# Side-chain swaps in an antibody against a Methanothrix Tpr domain protein

The target is a Tpr domain protein from Methanothrix sp., a putative component of the TonB system.

Target sequence, possibly one domain of the protein: MKKYKESHACLDEALRINPRHVSCWTIKGWAFNCQNKHKDALVYLDRAIELDPHYVDAWYQKHLALNDLNRKAEADVALAKARELGFKG

Starting antibody Fv, numbered sequentially along each chain: VH: QVQLQQSGGGLVQPGGSMKIFCAASGFNFGISFMDWVRQSPEKGLEWVAEILSKLLDYETYYAESVKGRFTITRDDSKSRMSLQMNSLRAEDTGIYYCSGEHNGESYWGQGTTVTVSS VL: DIQLTQTPLSLPVSLGDQASISCRSSQSLVDFDGNSFLHWYLQKPGQSPKLLIYKVSYRASGVPDRFSGSGSGTDFTLKISSVEAEDLGVYFCSQTNNRITFGGGTKLEIK

Computed backbone of the complex, before any changes:
């Protein structure tokens, strides 16, 4: 719990310095997924994708979040996109 | 389809005030950063202001030439952005565009002419 | 602030010619992820700028494949393999690595 709060604070500061930092948005999404906060994760991952729709990790993390939210059709679309962009899984 | 529809603008005297608007559709406005960019023959395209999404507390940024005089705001429930322009000067004359990002691409409104002349 | 310098300011061409436009930035456009957010726009008379190329080399939706972008670091190029009449207008580069700045423009016109 404390570990994630400190990570989010660092990522938020990085985003205030560079709001177009795609990996920071994706890492926040990943961190929310690890916390089982999948709805929060999607909001950050959607922003990462809006900045760079070719960012493989954002699509994969979106797939994981959607799958855990039982939104299977959307999860399949996100995984297909990640694989199209080079995800090996 | 993404659309940015602008309104407002017109003629105003130096020292006056004006508010211009941008209405968005066809993308997730609430997570998008929104910008105003102006164009004049003298300076070309010049970034004016940016407002970030709710995720970054709606932080705002301004070009030095407009700081303290212009205020950018947004209303996510209406998918609308506004620029309040106070203490207008002749050098603020130009075509004002709103812009936003969707799916890696930027989209621009049609432009709103602001003329500051005595 | 990152300054963008375009050359040439005016580029007279005949239809069917290849055209090449340069954009140079005052500092390297490489973020932590290795991305360069360098974009190209076309503005036709009486219209707003319209995106052609984003992130150096990705064509925006609906943009013909005669348009291509390349470059890295501080030096970037837009190429048009065979100029058509609809390509005439003013081309701008823009960067979004740090805030937003624009080049001064290059007018593509018939000689």
């Amino acid at each position: 719990m404390k570990k994630y709060k400190e990570s989010h604070a660092c990522l938020d500061e990085a985003l205030r310095i560079n709001p177009r930092h795609v990996s920071c948005w994706t890492i926040k999404g990943w961190a929310f997924n690890c916390q089982n906060k999948h709805k929060d994760a999607l909001v950050y991952l959607d922003r990462a994708i809006e900045l760079d729709p070719h960012y493989v990790d954002a699509w994969y993390q979106k797939h994981l979040a959607l799958n855990d939210l039982n939104r299977k059709a959307e999860a399949d679309v996100a995984l297909a996109k990640a694989r199209e962009l080079g995800f090996k899984g | 389809q993404v659309q940015l529809q602008q309104s407002g603008g017109g003629l105003v005297q130096p020292g006056g005030s004006m508010k211009i608007f941008c209405a968005a559709s066809g993308f997730n406005f609430g997570i998008s950063f929104m910008d105003w960019v102006r164009q004049s023959p003298e300076k070309g395209l010049e970034w004016v202001a940016e407002i970030l999404s709710k995720l970054l507390d709606y932080e705002t940024y301004y070009a030095e030439s407009v700081k303290g005089r212009f205020t950018i705001t947004r209303d996510d429930s209406k998918s609308r952005m506004s620029l309040q322009m106070n203490s207008l000067r002749a050098e603020d004359t130009g075509i004002y565009y709103c812009s936003g990002e969707h799916n890696g691409e930027s989209y621009w409104g049609q432009g709103t002419t602001v003329t500051v002349s005595s | 602030d990152i300054q963008l310098t375009q050359t040439p300011l005016s580029l007279p061409v005949s239809l069917g010619d290849q055209a090449s436009i340069s954009c140079r930035s005052s500092q390297s456009l490489v973020d932590f992820d290795g991305n360069s957010f360098l974009h190209w726009y076309l503005q036709k008379p009486g219209q707003s700028p319209k995106l052609l190329i984003y992130k150096v080399s990705y064509r925006a939706s609906g943009v013909p494949d005669r348009f291509s972008g390349s470059g890295s670091g501080t030096d970037f190029t837009l190429k048009i393999s065979s100029v058509e009449a609809e390509d005439l207008g003013v081309y701008f580069c823009s960067q979004t690595n740090n805030r937003i700045t624009f080049g001064g423009g290059t007018k593509l016109e018939i000689k």

Every structure and change in binding described here is a computer prediction, not a measurement.

Mutant 1. Light Val30Leu and light Asn97Leu together leave predicted binding about the same. Light position 30 makes no lasting contact with either side chain. Light Asn97 only grazes target Asn18, and the leucine does no more than brush target Ile17 and Asn18. Both positions appear peripheral, and the starting design remains the reference, the best design so far and the basis of the next mutant.

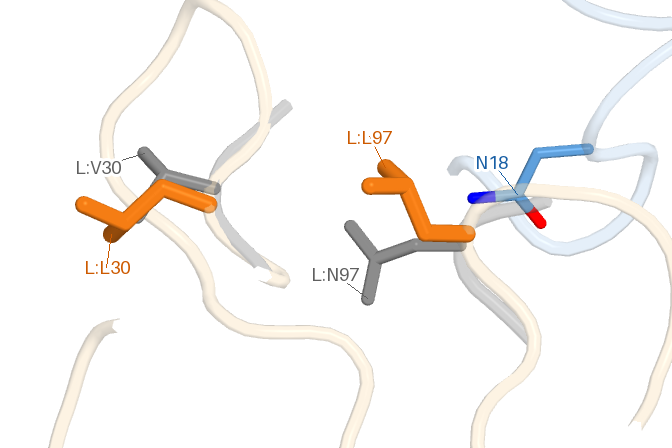
Light Asn97Leu and Val30Leu are shown with target Asn18, the old binder overlaid on the new pose, with old side chains gray, new ones orange and target residues blue. Here and below, any dashes link polar atoms that lie close in one sampled model; a bond that most other predictions lack is treated as absent in the text.

Mutant 2. Heavy Leu52Arg is computed to be favorable. In CDR-H2, the arginine rests against target Pro19 as the leucine did, which its long hydrocarbon stem allows. Elsewhere, light Asp33 gains hydrogen bonds to target His21 and the Val22 backbone, while heavy Asp35 loses its salt bridge to target Arg20. These mixed shifts do not clearly explain the gain. Heavy Arg52 enters the reference.

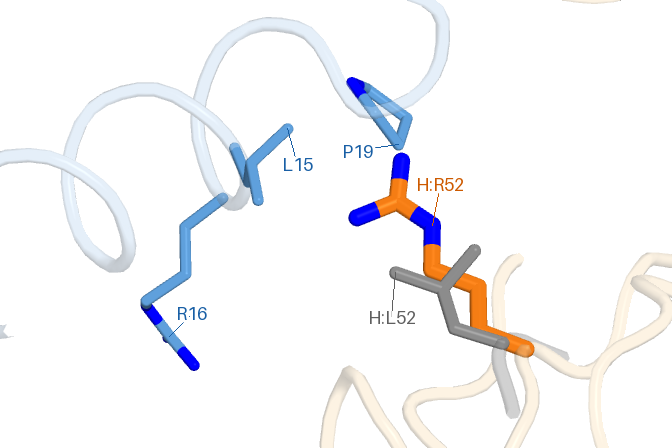
Heavy Leu52Arg is shown with target Leu15, Arg16 and Pro19.

Mutant 3. With heavy Gly104Ala, in CDR-H3, predicted binding is weaker. The alanine keeps the backbone hydrogen bond to target Glu50 and adds contact with target Pro53. However, heavy Leu55 loses touch with target Arg47, and light Tyr54 with target His54. The extra methyl group may shift the fit enough to cost more than it gains. The reference keeps glycine.

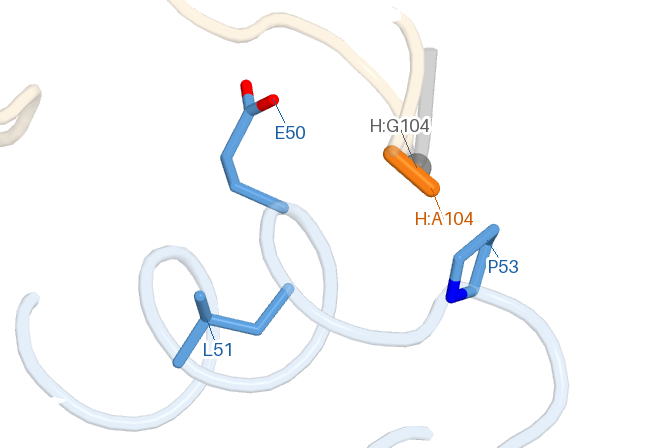
Heavy Gly104Ala is shown with target Glu50, Leu51 and Pro53.

Mutant 4. Predicted binding is stronger with heavy Asn103Leu. This CDR-H3 residue hydrogen-bonds to target Glu50 through its backbone, so that link needs no polar side chain. Leucine retains the contact with target Pro53 and also reaches target Ile49, suggesting that a nonpolar group better suits this patch. Although heavy Glu50 loses its salt bridge to target Arg20, this mutant becomes the reference.

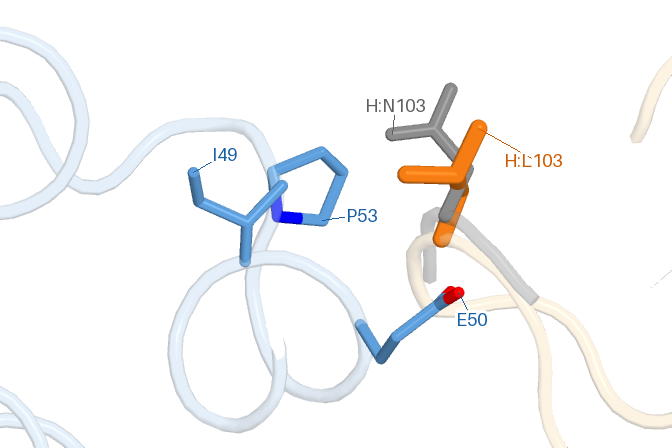
Heavy Asn103Leu appears with target Ile49, Glu50 and Pro53.

Mutant 5. The CDR-H2 pair heavy Leu56Glu and heavy Asp57Glu is computed to be strongly unfavorable. Heavy Leu56 lies against target Leu15 and Trp25; glutamate gives up the first and forms a salt bridge with target Arg47. Heavy Glu57, despite keeping its charge, loses the bridge to target Arg16. Either the charge on a nonpolar patch or the lost bridge could be responsible, and neither swap is kept.

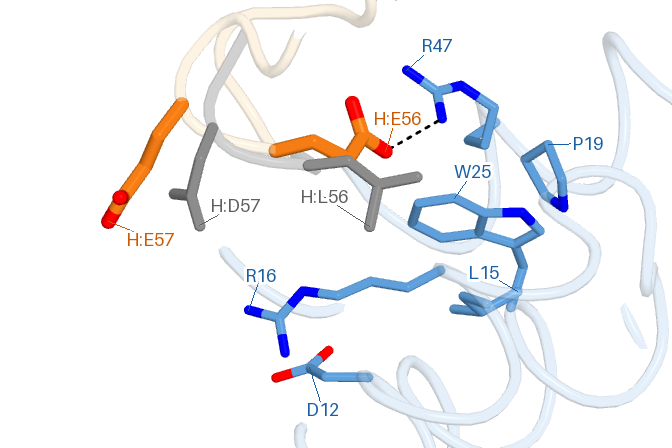
Heavy Leu56Glu and Asp57Glu appear with target Asp12, Leu15, Arg16, Pro19, Trp25 and Arg47.

Mutant 6. Combining heavy Gly104Ala with light Phe37Trp makes predicted binding stronger. The alanine again touches target Pro53. In CDR-L1, phenylalanine meets only target Arg20, whereas the larger tryptophan ring also covers target Val22 and Leu51. Since the alanine alone is computed to be unfavorable in mutant 3, tryptophan is the likelier source of the gain, though the background has changed since then. Both swaps join the reference.

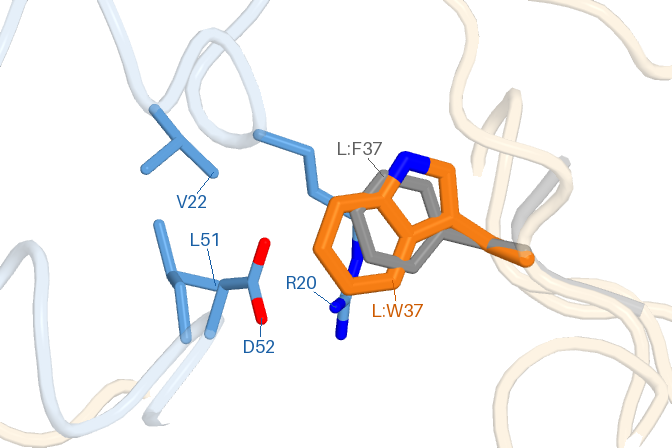
Light Phe37Trp is shown with target Arg20, Val22, Leu51 and Asp52.

Mutant 7. Light Trp37Asp makes predicted binding far weaker. The short, charged aspartate keeps none of the ring's contacts with target Arg20, Val22 and Leu51, and forms no salt bridge with that arginine. The bridge from light Lys55 to target Asp52 also disappears. This site seems to need broad surface coverage more than an opposite charge, and tryptophan stays.

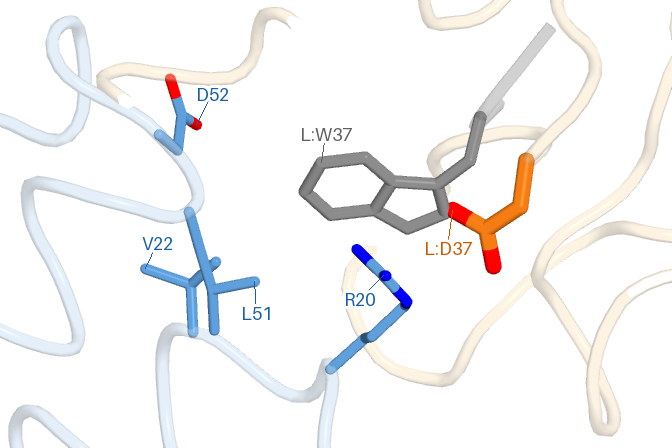
Light Trp37Asp is shown with target Arg20, Val22, Leu51 and Asp52.

Mutant 8. Light Thr96Phe, in CDR-L3, is computed to be roughly neutral. Threonine both leans on target Arg20 and hydrogen-bonds to it, while phenylalanine keeps only the packing. The ring may compensate for the lost bonds, or those bonds may contribute little. The reference is unchanged.

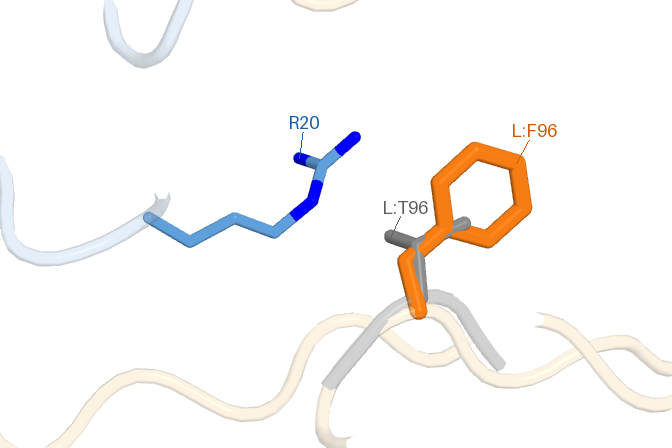
Light Thr96Phe appears with target Arg20.

Mutant 9. Heavy Phe33Asn together with heavy Ala104Gly is computed to be favorable. In CDR-H1, the phenylalanine sits against target Pro19 and Arg47, which asparagine only skims. The restored glycine gives up target Pro53 but keeps its backbone bond to target Glu50. These reduced contacts do not explain the gain. A preference for glycine would agree with mutant 3, but the two effects cannot be separated here. Both swaps are carried forward.

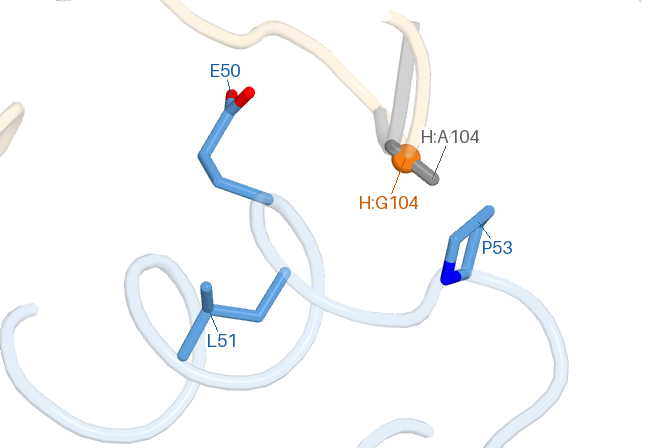
Heavy Ala104Gly is shown with target Glu50, Leu51 and Pro53.

Mutant 10. Predicted binding is weaker with light Lys55Tyr. The CDR-L2 lysine forms a salt bridge with target Asp52. Tyrosine instead lies against target Leu51 and Asp52 and hydrogen-bonds to the backbone of that leucine. The charge pair appears to be worth more than these replacements, and the reference retains lysine.

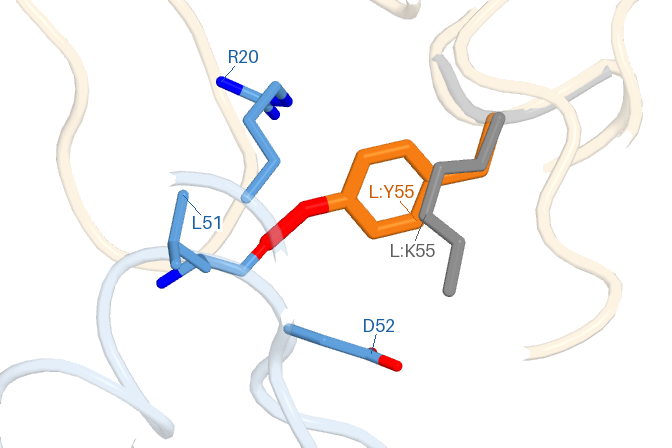
Light Lys55Tyr appears with target Arg20, Leu51 and Asp52.

Mutant 11. Heavy Glu59Gln leaves predicted binding essentially unchanged. Glutamine, similar in shape but uncharged, still rests against target Arg16 without the glutamate's salt bridge. That bridge may be dispensable because heavy Asp57 pairs with the same arginine. The swap is not kept.

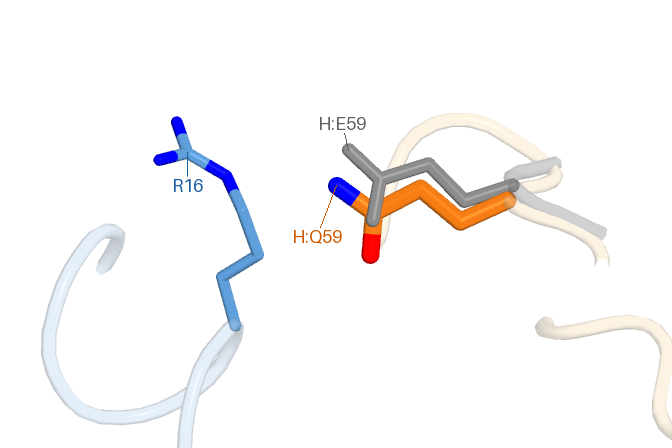
Heavy Glu59Gln is shown with target Arg16.

Mutant 12. Heavy Leu55Asp is computed to be strongly unfavorable. This CDR-H2 leucine nestles among target Trp25, Val43, Tyr44 and Arg47, all on helices. Aspartate contacts only the arginine, gaining a salt bridge to it. Stripping water from a charged group is costly, and the bridge probably cannot repay both that cost and the lost hydrophobic packing. Leucine stays in the reference.

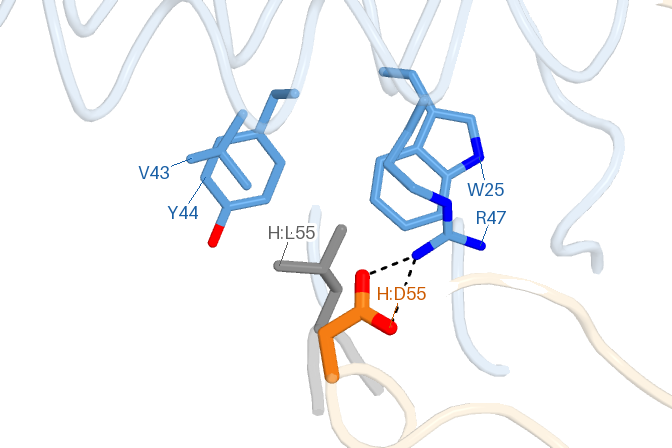
Heavy Leu55Asp appears with target Trp25, Val43, Tyr44 and Arg47.

Mutant 13. With heavy Ile31Val and heavy Leu103Thr, predicted binding is far weaker. In CDR-H1, isoleucine presses against target Asp46 and Arg47, whereas valine hardly reaches the surface. Threonine loses the leucine's packing with target Ile49 and Pro53 and its backbone bonds to target Glu50, which neighboring heavy His102 also releases. Both side chains may be too short, though their separate effects are unknown. Neither swap is kept.

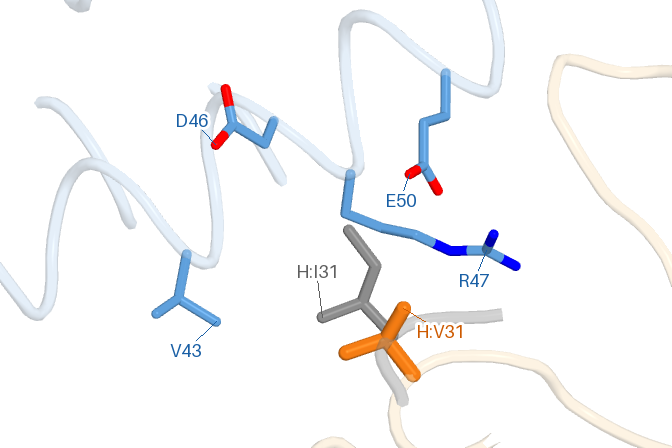
Heavy Ile31Val is shown with target Val43, Asp46, Arg47 and Glu50.

Mutant 14. Heavy Arg52Leu and heavy Leu103Asn, both returns to starting residues, make predicted binding much weaker. The first removes a hydrogen bond that the arginine now makes to the backbone of target Arg16, and the second removes contact with target Ile49. Salt bridges from heavy Asp35 and heavy Glu50 to target Arg20 return but evidently do not compensate. This agrees with mutants 2 and 4, and the reference stands.

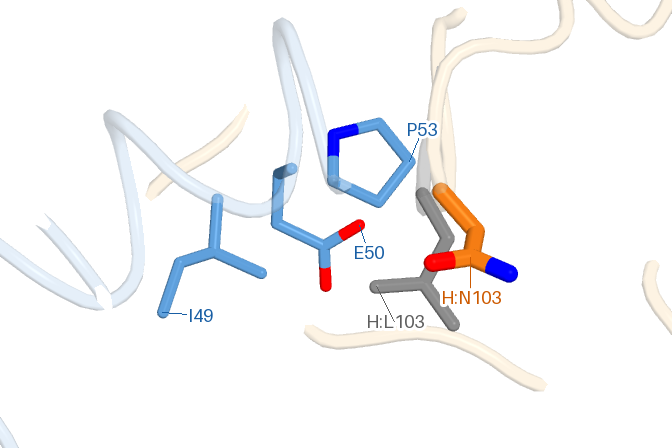
Heavy Leu103Asn appears with target Ile49, Glu50 and Pro53.

Mutant 15. Heavy Leu56Glu with light Trp37Asp is computed to be highly unfavorable. The glutamate holds on to target Trp25 but loses target Leu15 and Pro19, and the aspartate again finds no stable partner. The light swap alone causes a large predicted loss in mutant 7, so this result says little about the heavy swap's own cost. Both are discarded.

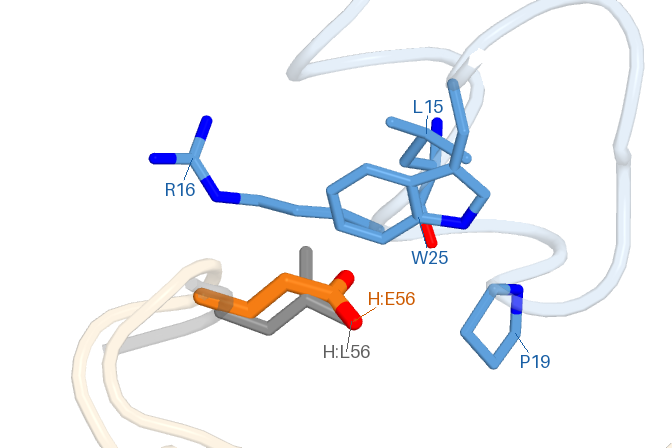
Heavy Leu56Glu is shown with target Leu15, Arg16, Pro19 and Trp25.

The best design overall is mutant 9, whose predicted binding is far stronger than that of the starting antibody and whose interface is modelled with confidence. It carries heavy Phe33Asn, heavy Leu52Arg, heavy Asn103Leu and light Phe37Trp.

Final sequence: VH: QVQLQQSGGGLVQPGGSMKIFCAASGFNFGISNMDWVRQSPEKGLEWVAEIRSKLLDYETYYAESVKGRFTITRDDSKSRMSLQMNSLRAEDTGIYYCSGEHLGESYWGQGTTVTVSS VL: DIQLTQTPLSLPVSLGDQASISCRSSQSLVDFDGNSWLHWYLQKPGQSPKLLIYKVSYRASGVPDRFSGSGSGTDFTLKISSVEAEDLGVYFCSQTNNRITFGGGTKLEIK

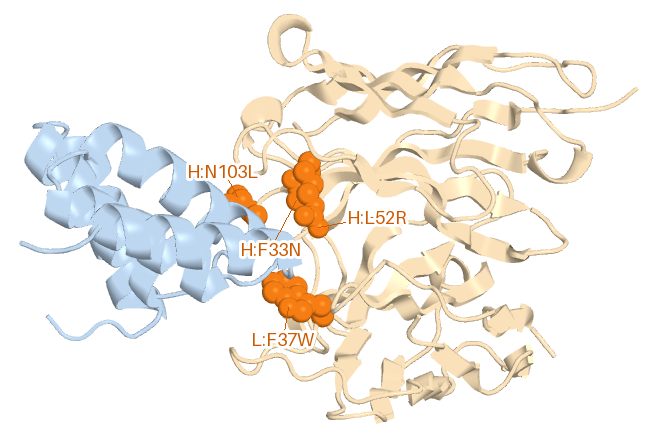
The whole final complex is shown with the target pale blue, the binder pale orange and the side chains that differ from the start as orange spheres.

Against this target, the predictions favor sizeable nonpolar side chains on three patches. Heavy Leu55 covers target Trp25, Val43 and Tyr44, with heavy Leu56 extending to target Leu15 and Pro19. Heavy Leu103 spans target Ile49 and Pro53 while the CDR-H3 backbone bonds to target Glu50. Light Trp37 lays a broad ring across target Arg20, Val22 and Leu51.

Around these patches, the predictions favor arginine at heavy 52 and a lysine at light 55 to pair with target Asp52. Glycine appears preferable at heavy 104. Heavy Ile31, Asn33, Leu56 and Asp57 are reasonable to keep, although each is tested only alongside another swap. Light 30, 96 and 97 and heavy 59 tolerate the replacements tried.

The predictions argue most strongly against putting acidic side chains on the nonpolar patches, even where a target arginine is near, and against shortening heavy 31 and 103 together. They favor preserving hydrophobic coverage first and judging each salt bridge by what must be given up to make it.